An antibody Fv against a KTSC domain-containing protein

The starting design is an antibody Fv that lies across helix, loop and strand residues of its target, a KTSC domain-containing protein from Actinomycetes. All structures and binding effects described here are predicted by computation, not measured in a laboratory.

Target: MEMIPMRHSKALEEMGYDLEDRTLRVRFRSGGLYDYLDVAPEIVEGLLGSAHPWTEWGRRVLEHDVRRLG

Starting design: VH: EVQLVQSGAEVKKPGASVKVSCKASGYTFTDYYMHWVRQAPGQGLEWIGYIYAKFGEITYRRKFQGRVTMTADTSTSTVYMELSSLRSEDTAVYYCARSPPSRLKYAIFDYWGQGTLVTVSS VL: DVQVTQSPSSLSASVGDRVTITCRSSQSLDELGGFNLLSWYLHKPGKAPQLLIYEVSNRASGVPDRFSGSGSGTDFTLTISSLQPEDFATYYCQQGGEFTITFGQGTKVEIK

Modelled complex:
């Protein structure tokens, strides 16, 4: 999964999305790496297009099923 | 109707092991975390760890690392918690409890088993 | 591990009293951009614990509105606005940050 730097987010270091699996991978600046499952592409588009990605979209992401990666 | 049914009370000697079961019904077993929490006489609640069968994810509280083993049998929707090298301080009621599989809700214990008394005495 | 400490350890109260219980954490629970994973449970002898409040202030299903939670960061409060006979129990706060869970030591609420 290709990871994109989230340079303007205070919470997110990088994220990636697999459209076929609908899996959002997030690395937090605090160090945690997670997959969020069955995430609609509209949420990913919101994260990429927002001036405040985590403030505006973070709750919706965090309510999805989660897999710990590291 | 969600139910968590635990195995019966156990009496053990110091140095032995105990294995407590928790059988789940009424929901998709692999979609939820299963936690173990204990309460010793006159003490508060103490979290031991969880197992999440969907991804084989297991976390133990550091205090129990090396003495506790959690396993899941998805064919019977049952979680097991084994505690080894028992001491008198391990005398407690042991509860299983489930939680939803999200980052915000994984610590929310919405359903609990009835509890299993484990007594460790010489 | 993040520790949570309750105050008081016990209290005596009468039916109809307003009761407050505090929970203080050893570090801020404001995680993941403003989310505080702090819950409250009720526990009676011989029964499994019961969830009352999650994420600081949300009542669990079936919990009466006399129970309320508040706080942020390191300081949290459970309030029972008018104590009922069924509310005499031990109350626990719980933190769930970083996929580890700790409970407070408990607050026993006894009838006066």
């Amino acid at each position: 999964m290709e990871m994109i730097p989230m340079r303007h987010s205070k919470a997110l270091e990088e994220m990636g999305y697999d459209l076929e699996d609908r899996t959002l991978r997030v690395r937090f600046r605090s160090g945690g790496l997670y997959d969020y499952l069955d995430v609609a592409p509209e949420i990913v588009e919101g994260l990429l297009g927002s001036a405040h990605p985590w403030t505006e979209w973070g709750r919706r992401v965090l309510e999805h099923d989660v897999r710990r990666l590291g | 109707e969600v139910q968590l049914v635990q195995s019966g009370a156990e009496v053990k000697k110091p140095g032995a092991s105990v294995k407590v079961s928790c059988k789940a019904s009424g929901y998709t077993f692999t979609d939820y975390y299963m936690h173990w929490v204990r309460q010793a006489p006159g003490q508060g609640l103490e979290w031991i760890g969880y197992i999440y069968a969907k991804f084989g994810e297991i976390t133990y509280r550091r205090k129990f690392q090396g003495r506790v083993t959690m396993t899941a049998d998805t064919s019977t929707s049952t979680v097991y918690m084994e505690l080894s090298s028992l001491r008198s301080e391990d005398t407690a009621v042991y509860y299983c409890a489930r939680s939803p599989p999200s980052r915000l809700k994984y610590a929310i214990f919405d359903y609990w088993g009835q509890g299993t008394l484990v007594t460790v005495s010489s | 591990d993040v520790q949570v400490t309750q105050s008081p350890s016990s209290l005596s109260a009468s039916v109809g009293d307003r009761v407050t219980i505090t929970c203080r954490s050893s570090q801020s629970l404001d995680e993941l951009g403003g989310f505080n994973l702090l819950s409250w449970y009720l526990h009676k002898p011989g029964k499994a614990p019961q969830l009352l409040i999650y994420e600081v202030s949300n009542r669990a299903s079936g919990v009466p509105d006399r129970f309320s939670g508040s706080g942020s960061g390191t300081d949290f409060t459970l309030t029972i606005s008018s104590l009922q006979p069924e509310d005499f129990a031990t109350y626990y706060c719980q933190q769930g940050g970083e996929f580890t869970i700790t409970f407070g030591q408990g607050t026993k609420v006894e009838i006066k």

Numbering is sequential along each chain. Binder residues are marked heavy or light, and unmarked residues belong to the target. Heavy CDR-H3 lies against R59, L62 and E63 of a helix and continues past D65 to V66. Heavy CDR-H2 meets D65 and the strand residues L37, R67 and R68. The light chain adds a salt bridge to R59 and packing around F28, Y34 and L62.

Step 1. Heavy L104F enlarges a CDR-H3 leucine that rests against R59 and L62. The predicted affinity trails that of the incumbent, the starting design, by a wide margin. No reliable pose emerges, but a plausible reading is that a rigid ring fits poorly against this part of the helix.

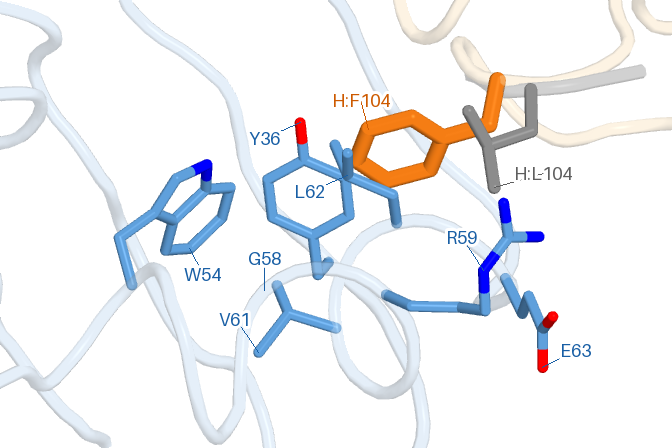
Heavy L104F laid onto the earlier pose near R59 and L62, with the old side chain gray, the new one orange and target residues blue. In every panel, a dashed line is a polar contact in that particular model; the text counts only contacts that most of the models share.

Step 2. Heavy Y50E puts an acid in place of a CDR-H2 tyrosine that hydrogen-bonds to R68. Its computed effect on binding is strongly unfavorable. The variant cannot be placed with confidence. Although glutamate complements arginine in charge, it may lack the reach and bulk of tyrosine.

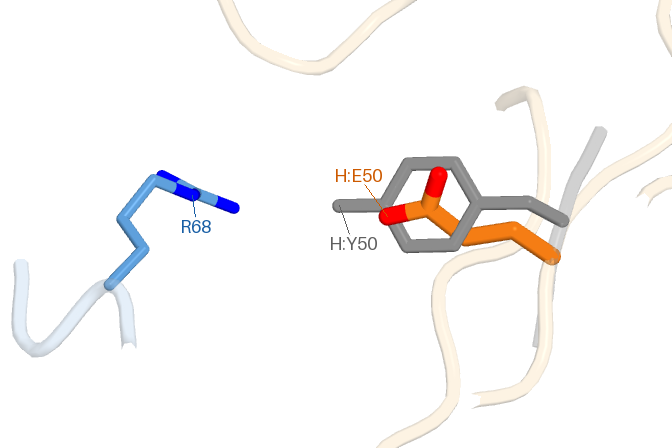
Heavy Y50E and target R68.

Step 3. Light F99T removes a CDR-L3 ring that lies against Y34 and R68. With threonine installed, the design is expected to prove a far inferior binder. Its pose is uncertain; presumably a small polar side chain cannot cover these two strand residues as the ring does.

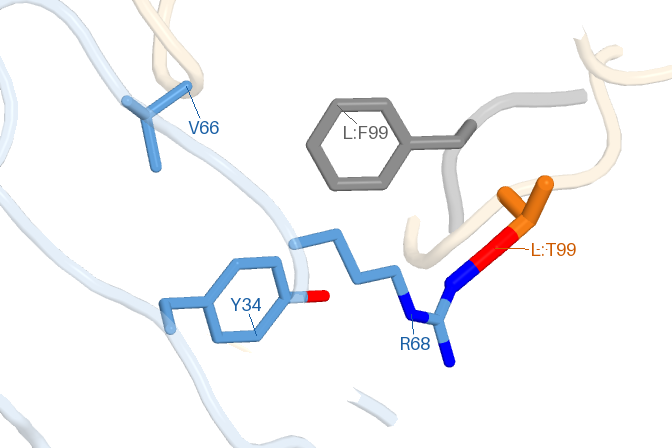
Light F99T with target Y34, V66 and R68.

Step 4. Heavy R103Y replaces a CDR-H3 arginine that contacts Y36, L62 and V66 and shares a backbone hydrogen bond with L62. The computed verdict is improved binding, and the variant becomes the incumbent. Tyrosine keeps only the packing against L62, so the contacts do not explain the gain. A neutral ring may suit this largely nonpolar patch better than a charge.

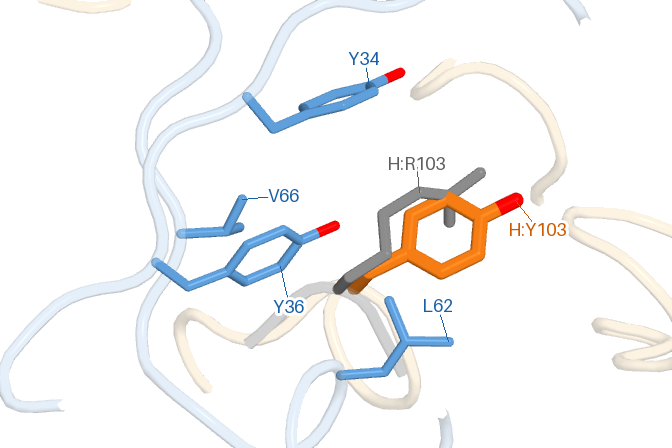
Heavy R103Y among target Y34, Y36, L62 and V66.

Step 5. Light L32G strips the side chain from a CDR-L1 leucine that touches F28 and L62 and whose backbone hydrogen-bonds to W54. The modelled affinity falls far below that of the incumbent. No dependable pose is found. Lost nonpolar contact and a looser loop are both possible causes.

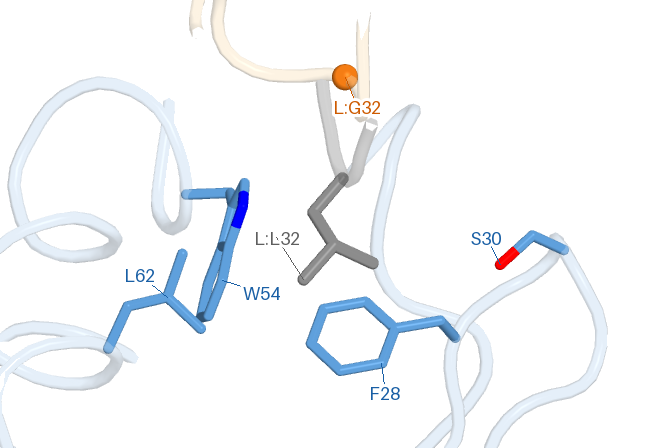
Light L32G laid onto the earlier pose near target F28, W54 and L62.

Step 6. Heavy Y50H and heavy Y103F alter the tyrosines that bond to R68 and lean on L62, respectively. For predicted binding, the pair is strongly unfavorable. Histidine makes no lasting target contact, while phenylalanine touches Y34 and L62. Light E98 gains a hydrogen bond to S30, but packing is lost between heavy E57 and R68 and between light L32 and L62. A weaker hold on R68 may be responsible, though the two mutations cannot be separated.

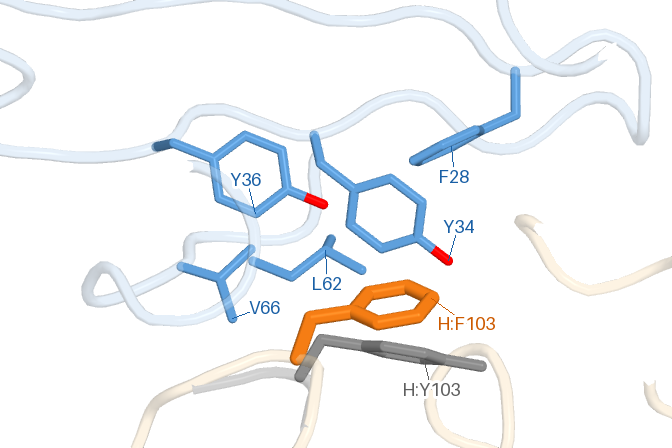
Heavy Y103F with target Y34, L62 and their neighbors.

Step 7. Heavy Y33F takes a hydroxyl from a CDR-H1 residue that grazes V66, and heavy F55Y adds one to the CDR-H2 ring lying on L37 and R67. With both installed, the design is predicted to be a much poorer binder. Without a trustworthy pose, neither hydroxyl can be singled out as the cause.

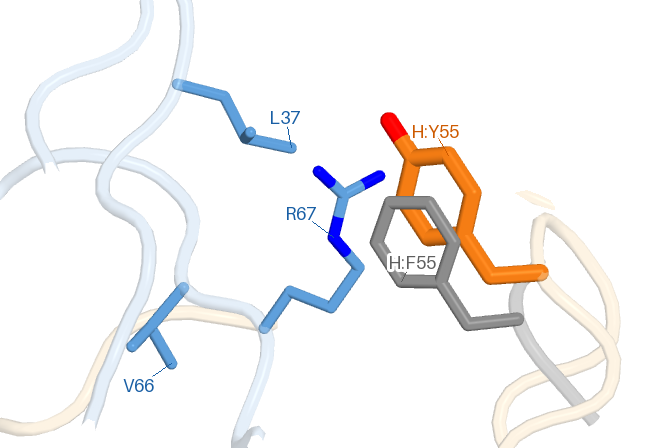
Heavy F55Y beside target L37, V66 and R67.

Step 8. Light L32F enlarges the leucine next to F28, W54 and L62, while light E55N neutralizes the CDR-L2 salt-bridge partner of R59. The modelled verdict is greatly reduced binding. The complex has no well-defined arrangement. Crowding by the ring, loss of the charge pair, or both could account for the result.

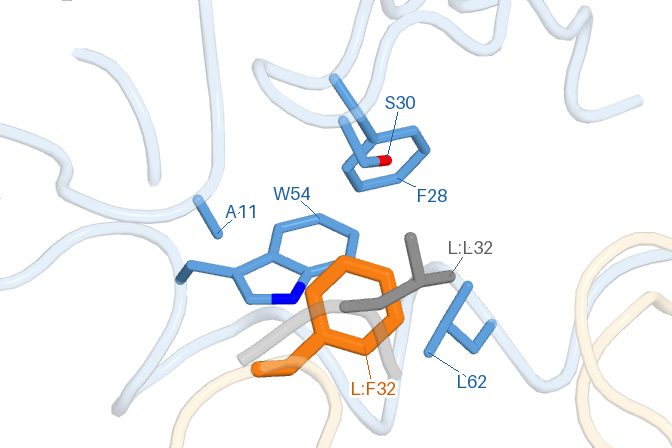
Light L32F laid onto the earlier pose near target F28, W54 and L62.

Step 9. Heavy L104F returns, now next to heavy Y103, at a leucine that still contacts R59 and L62. The affinity it is predicted to confer trails the incumbent's by far. Again no reliable pose results, which suggests that the difficulty lies with phenylalanine at this site, whichever of the two neighbors it has.

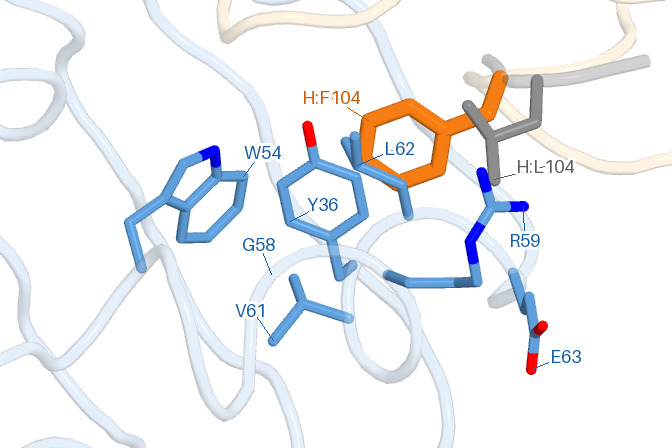
Heavy L104F laid onto the earlier pose near target G58, R59 and L62.

Step 10. Heavy Y106L and heavy I108L change two CDR-H3 residues that have no sustained contact with the target. The computed effect on binding is favorable, and both pass into the incumbent. Neither leucine engages the target steadily. Elsewhere, heavy Y52 now packs against and hydrogen-bonds to D65, and heavy S102 bonds to the L62 backbone. Heavy P101 loses its backbone bond to V66, and light L32 leaves L62. The pair probably acts indirectly, by adjusting how the loop sits.

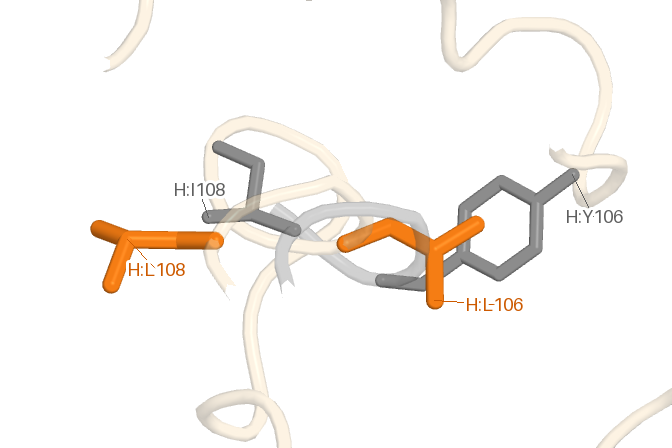
Heavy Y106L and heavy I108L, with no target residue near enough to draw.

Step 11. Light L32G is tried on this incumbent, where the leucine rests on F28 and Y34. With glycine installed, the design is expected to prove an inferior binder. Glycine only brushes W54, and the bond from heavy S102 to the L62 backbone disappears. The leucine seems to supply useful bulk or loop support in this setting too.

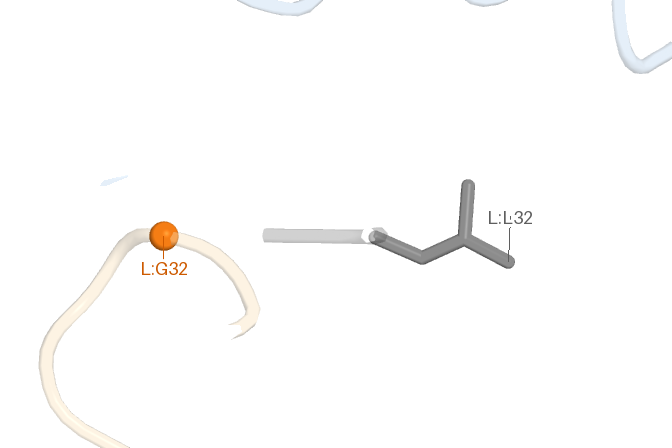
Light L32G, with the old binder laid onto the new pose and no target residue near enough to draw.

Step 12. Heavy S102G removes a CDR-H3 side chain that hydrogen-bonds to the L62 backbone and touches E63. The predicted verdict is improved binding, and the mutation is carried forward. Glycine merely skims L62, H64 and D65, while heavy L104 loses contact with E63 and light F35 with G58. These losses do not explain the gain; glycine may allow a less strained loop conformation.

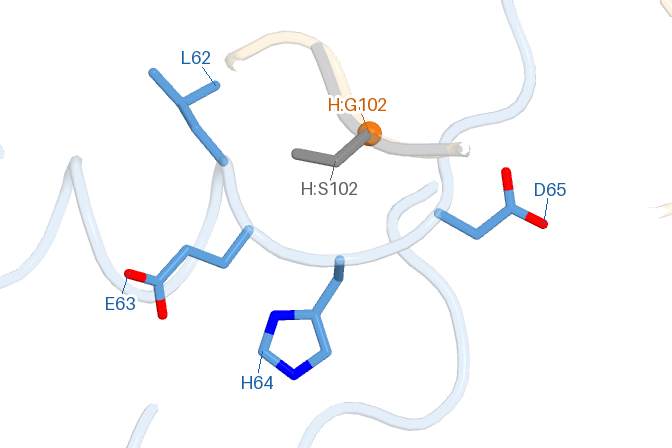
Heavy S102G alongside target L62, E63, H64 and D65.

Step 13. Heavy Y50Q substitutes an amide for the tyrosine bonded to R68. The computed affinity trails that of the incumbent. Glutamine scarcely reaches R68, although heavy E57 gains a hydrogen bond to that residue's backbone. As with glutamate and histidine, a polar group appears insufficient without the length and shape of tyrosine.

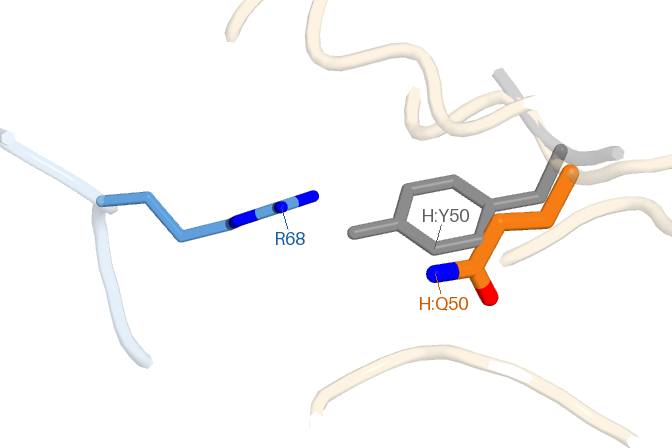
Heavy Y50Q and target R68.

Step 14. Heavy F55I exchanges the ring that now covers L37, V66 and R67 for a branched aliphatic group. Its modelled effect on binding is strongly unfavorable. Isoleucine keeps L37 and R67, and its backbone bonds to R67, but it misses V66. Also lost are the heavy Y50 bond to R68 and the packing of heavy E57 on R68 and heavy P101 on D65. The flat ring may help seat the surrounding interface.

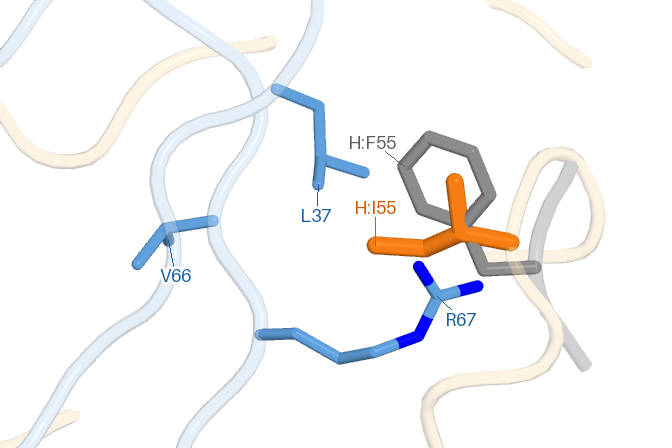
Heavy F55I near target L37, V66 and R67, with the old binder laid onto the new pose.

Step 15. Heavy F55A cuts the same side chain over L37, V66 and R67 back to a methyl group. With alanine installed, the design is predicted to be a far inferior binder. No pose can be assigned with confidence. Together with the isoleucine result, this suggests that the site needs breadth as well as nonpolar character.

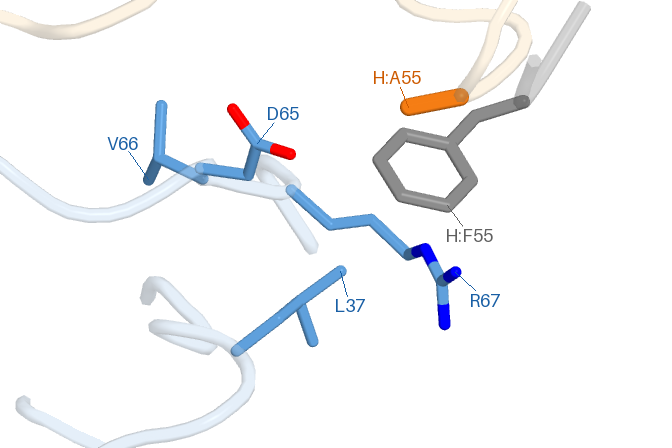
Heavy F55A with target L37, D65, V66 and R67.

Step 16. Heavy T59I replaces a CDR-H2 threonine that hydrogen-bonds to R68, and heavy Y103R restores arginine where tyrosine touches L62. The computed verdict is sharply reduced binding. Arginine packs against L62 and regains the backbone bond, but isoleucine hardly meets R68, and heavy Y50 loses its bond there too. Both the depleted R68 site and the reversal of step 4 may contribute.

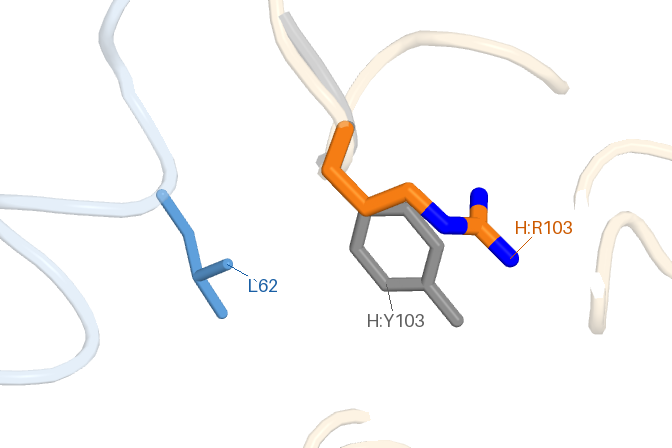
Heavy Y103R and target L62.

The best design is the incumbent from step 12, carrying heavy S102G, R103Y, Y106L and I108L. It is predicted to bind far better than the starting design, and its interface is modelled with confidence.

Final design: VH: EVQLVQSGAEVKKPGASVKVSCKASGYTFTDYYMHWVRQAPGQGLEWIGYIYAKFGEITYRRKFQGRVTMTADTSTSTVYMELSSLRSEDTAVYYCARSPPGYLKLALFDYWGQGTLVTVSS VL: DVQVTQSPSSLSASVGDRVTITCRSSQSLDELGGFNLLSWYLHKPGKAPQLLIYEVSNRASGVPDRFSGSGSGTDFTLTISSLQPEDFATYYCQQGGEFTITFGQGTKVEIK

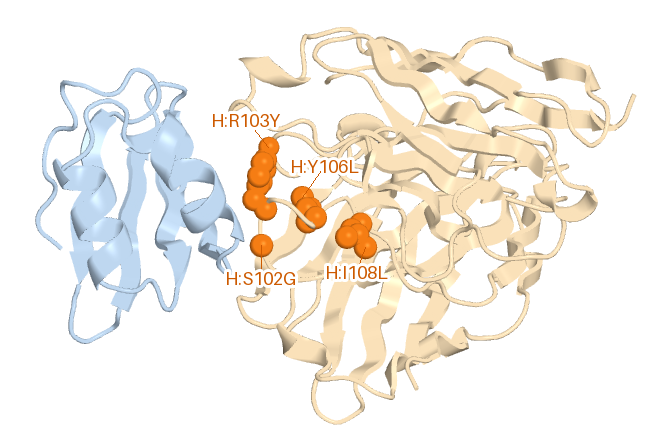
The final complex, with the target pale blue, the binder pale orange and side chains that differ from the start as orange spheres.

On the strands and adjoining loop, the predictions favor aromatic cover combined with well-placed polar partners. Phenylalanine is preferred at heavy 55, over L37, V66 and R67, and at light 99, over Y34, V66 and R68. R68 takes hydrogen bonds from heavy Y50 and heavy T59 and a salt bridge from heavy E57. D65 is met by a hydrogen bond from heavy Y52, the charge of heavy K54 and packing from heavy P101.

On the helix, the favored design surrounds L62 with heavy Y103, heavy L104 and light F35, and pairs R59 with the acid of light E55. The predictions also favor glycine at heavy 102 and the leucine pair at heavy 106 and 108, despite little direct contact. Light L32 appears worth keeping, although it is not among the final design's main contacts.

The predictions argue against phenylalanine at heavy 104, shorter polar residues at heavy 50, smaller side chains at heavy 55 or light 99, and glycine at light 32. They favor preserving the contacts around R68 while tuning CDR-H3, where giving up a hydrogen bond can accompany better predicted binding.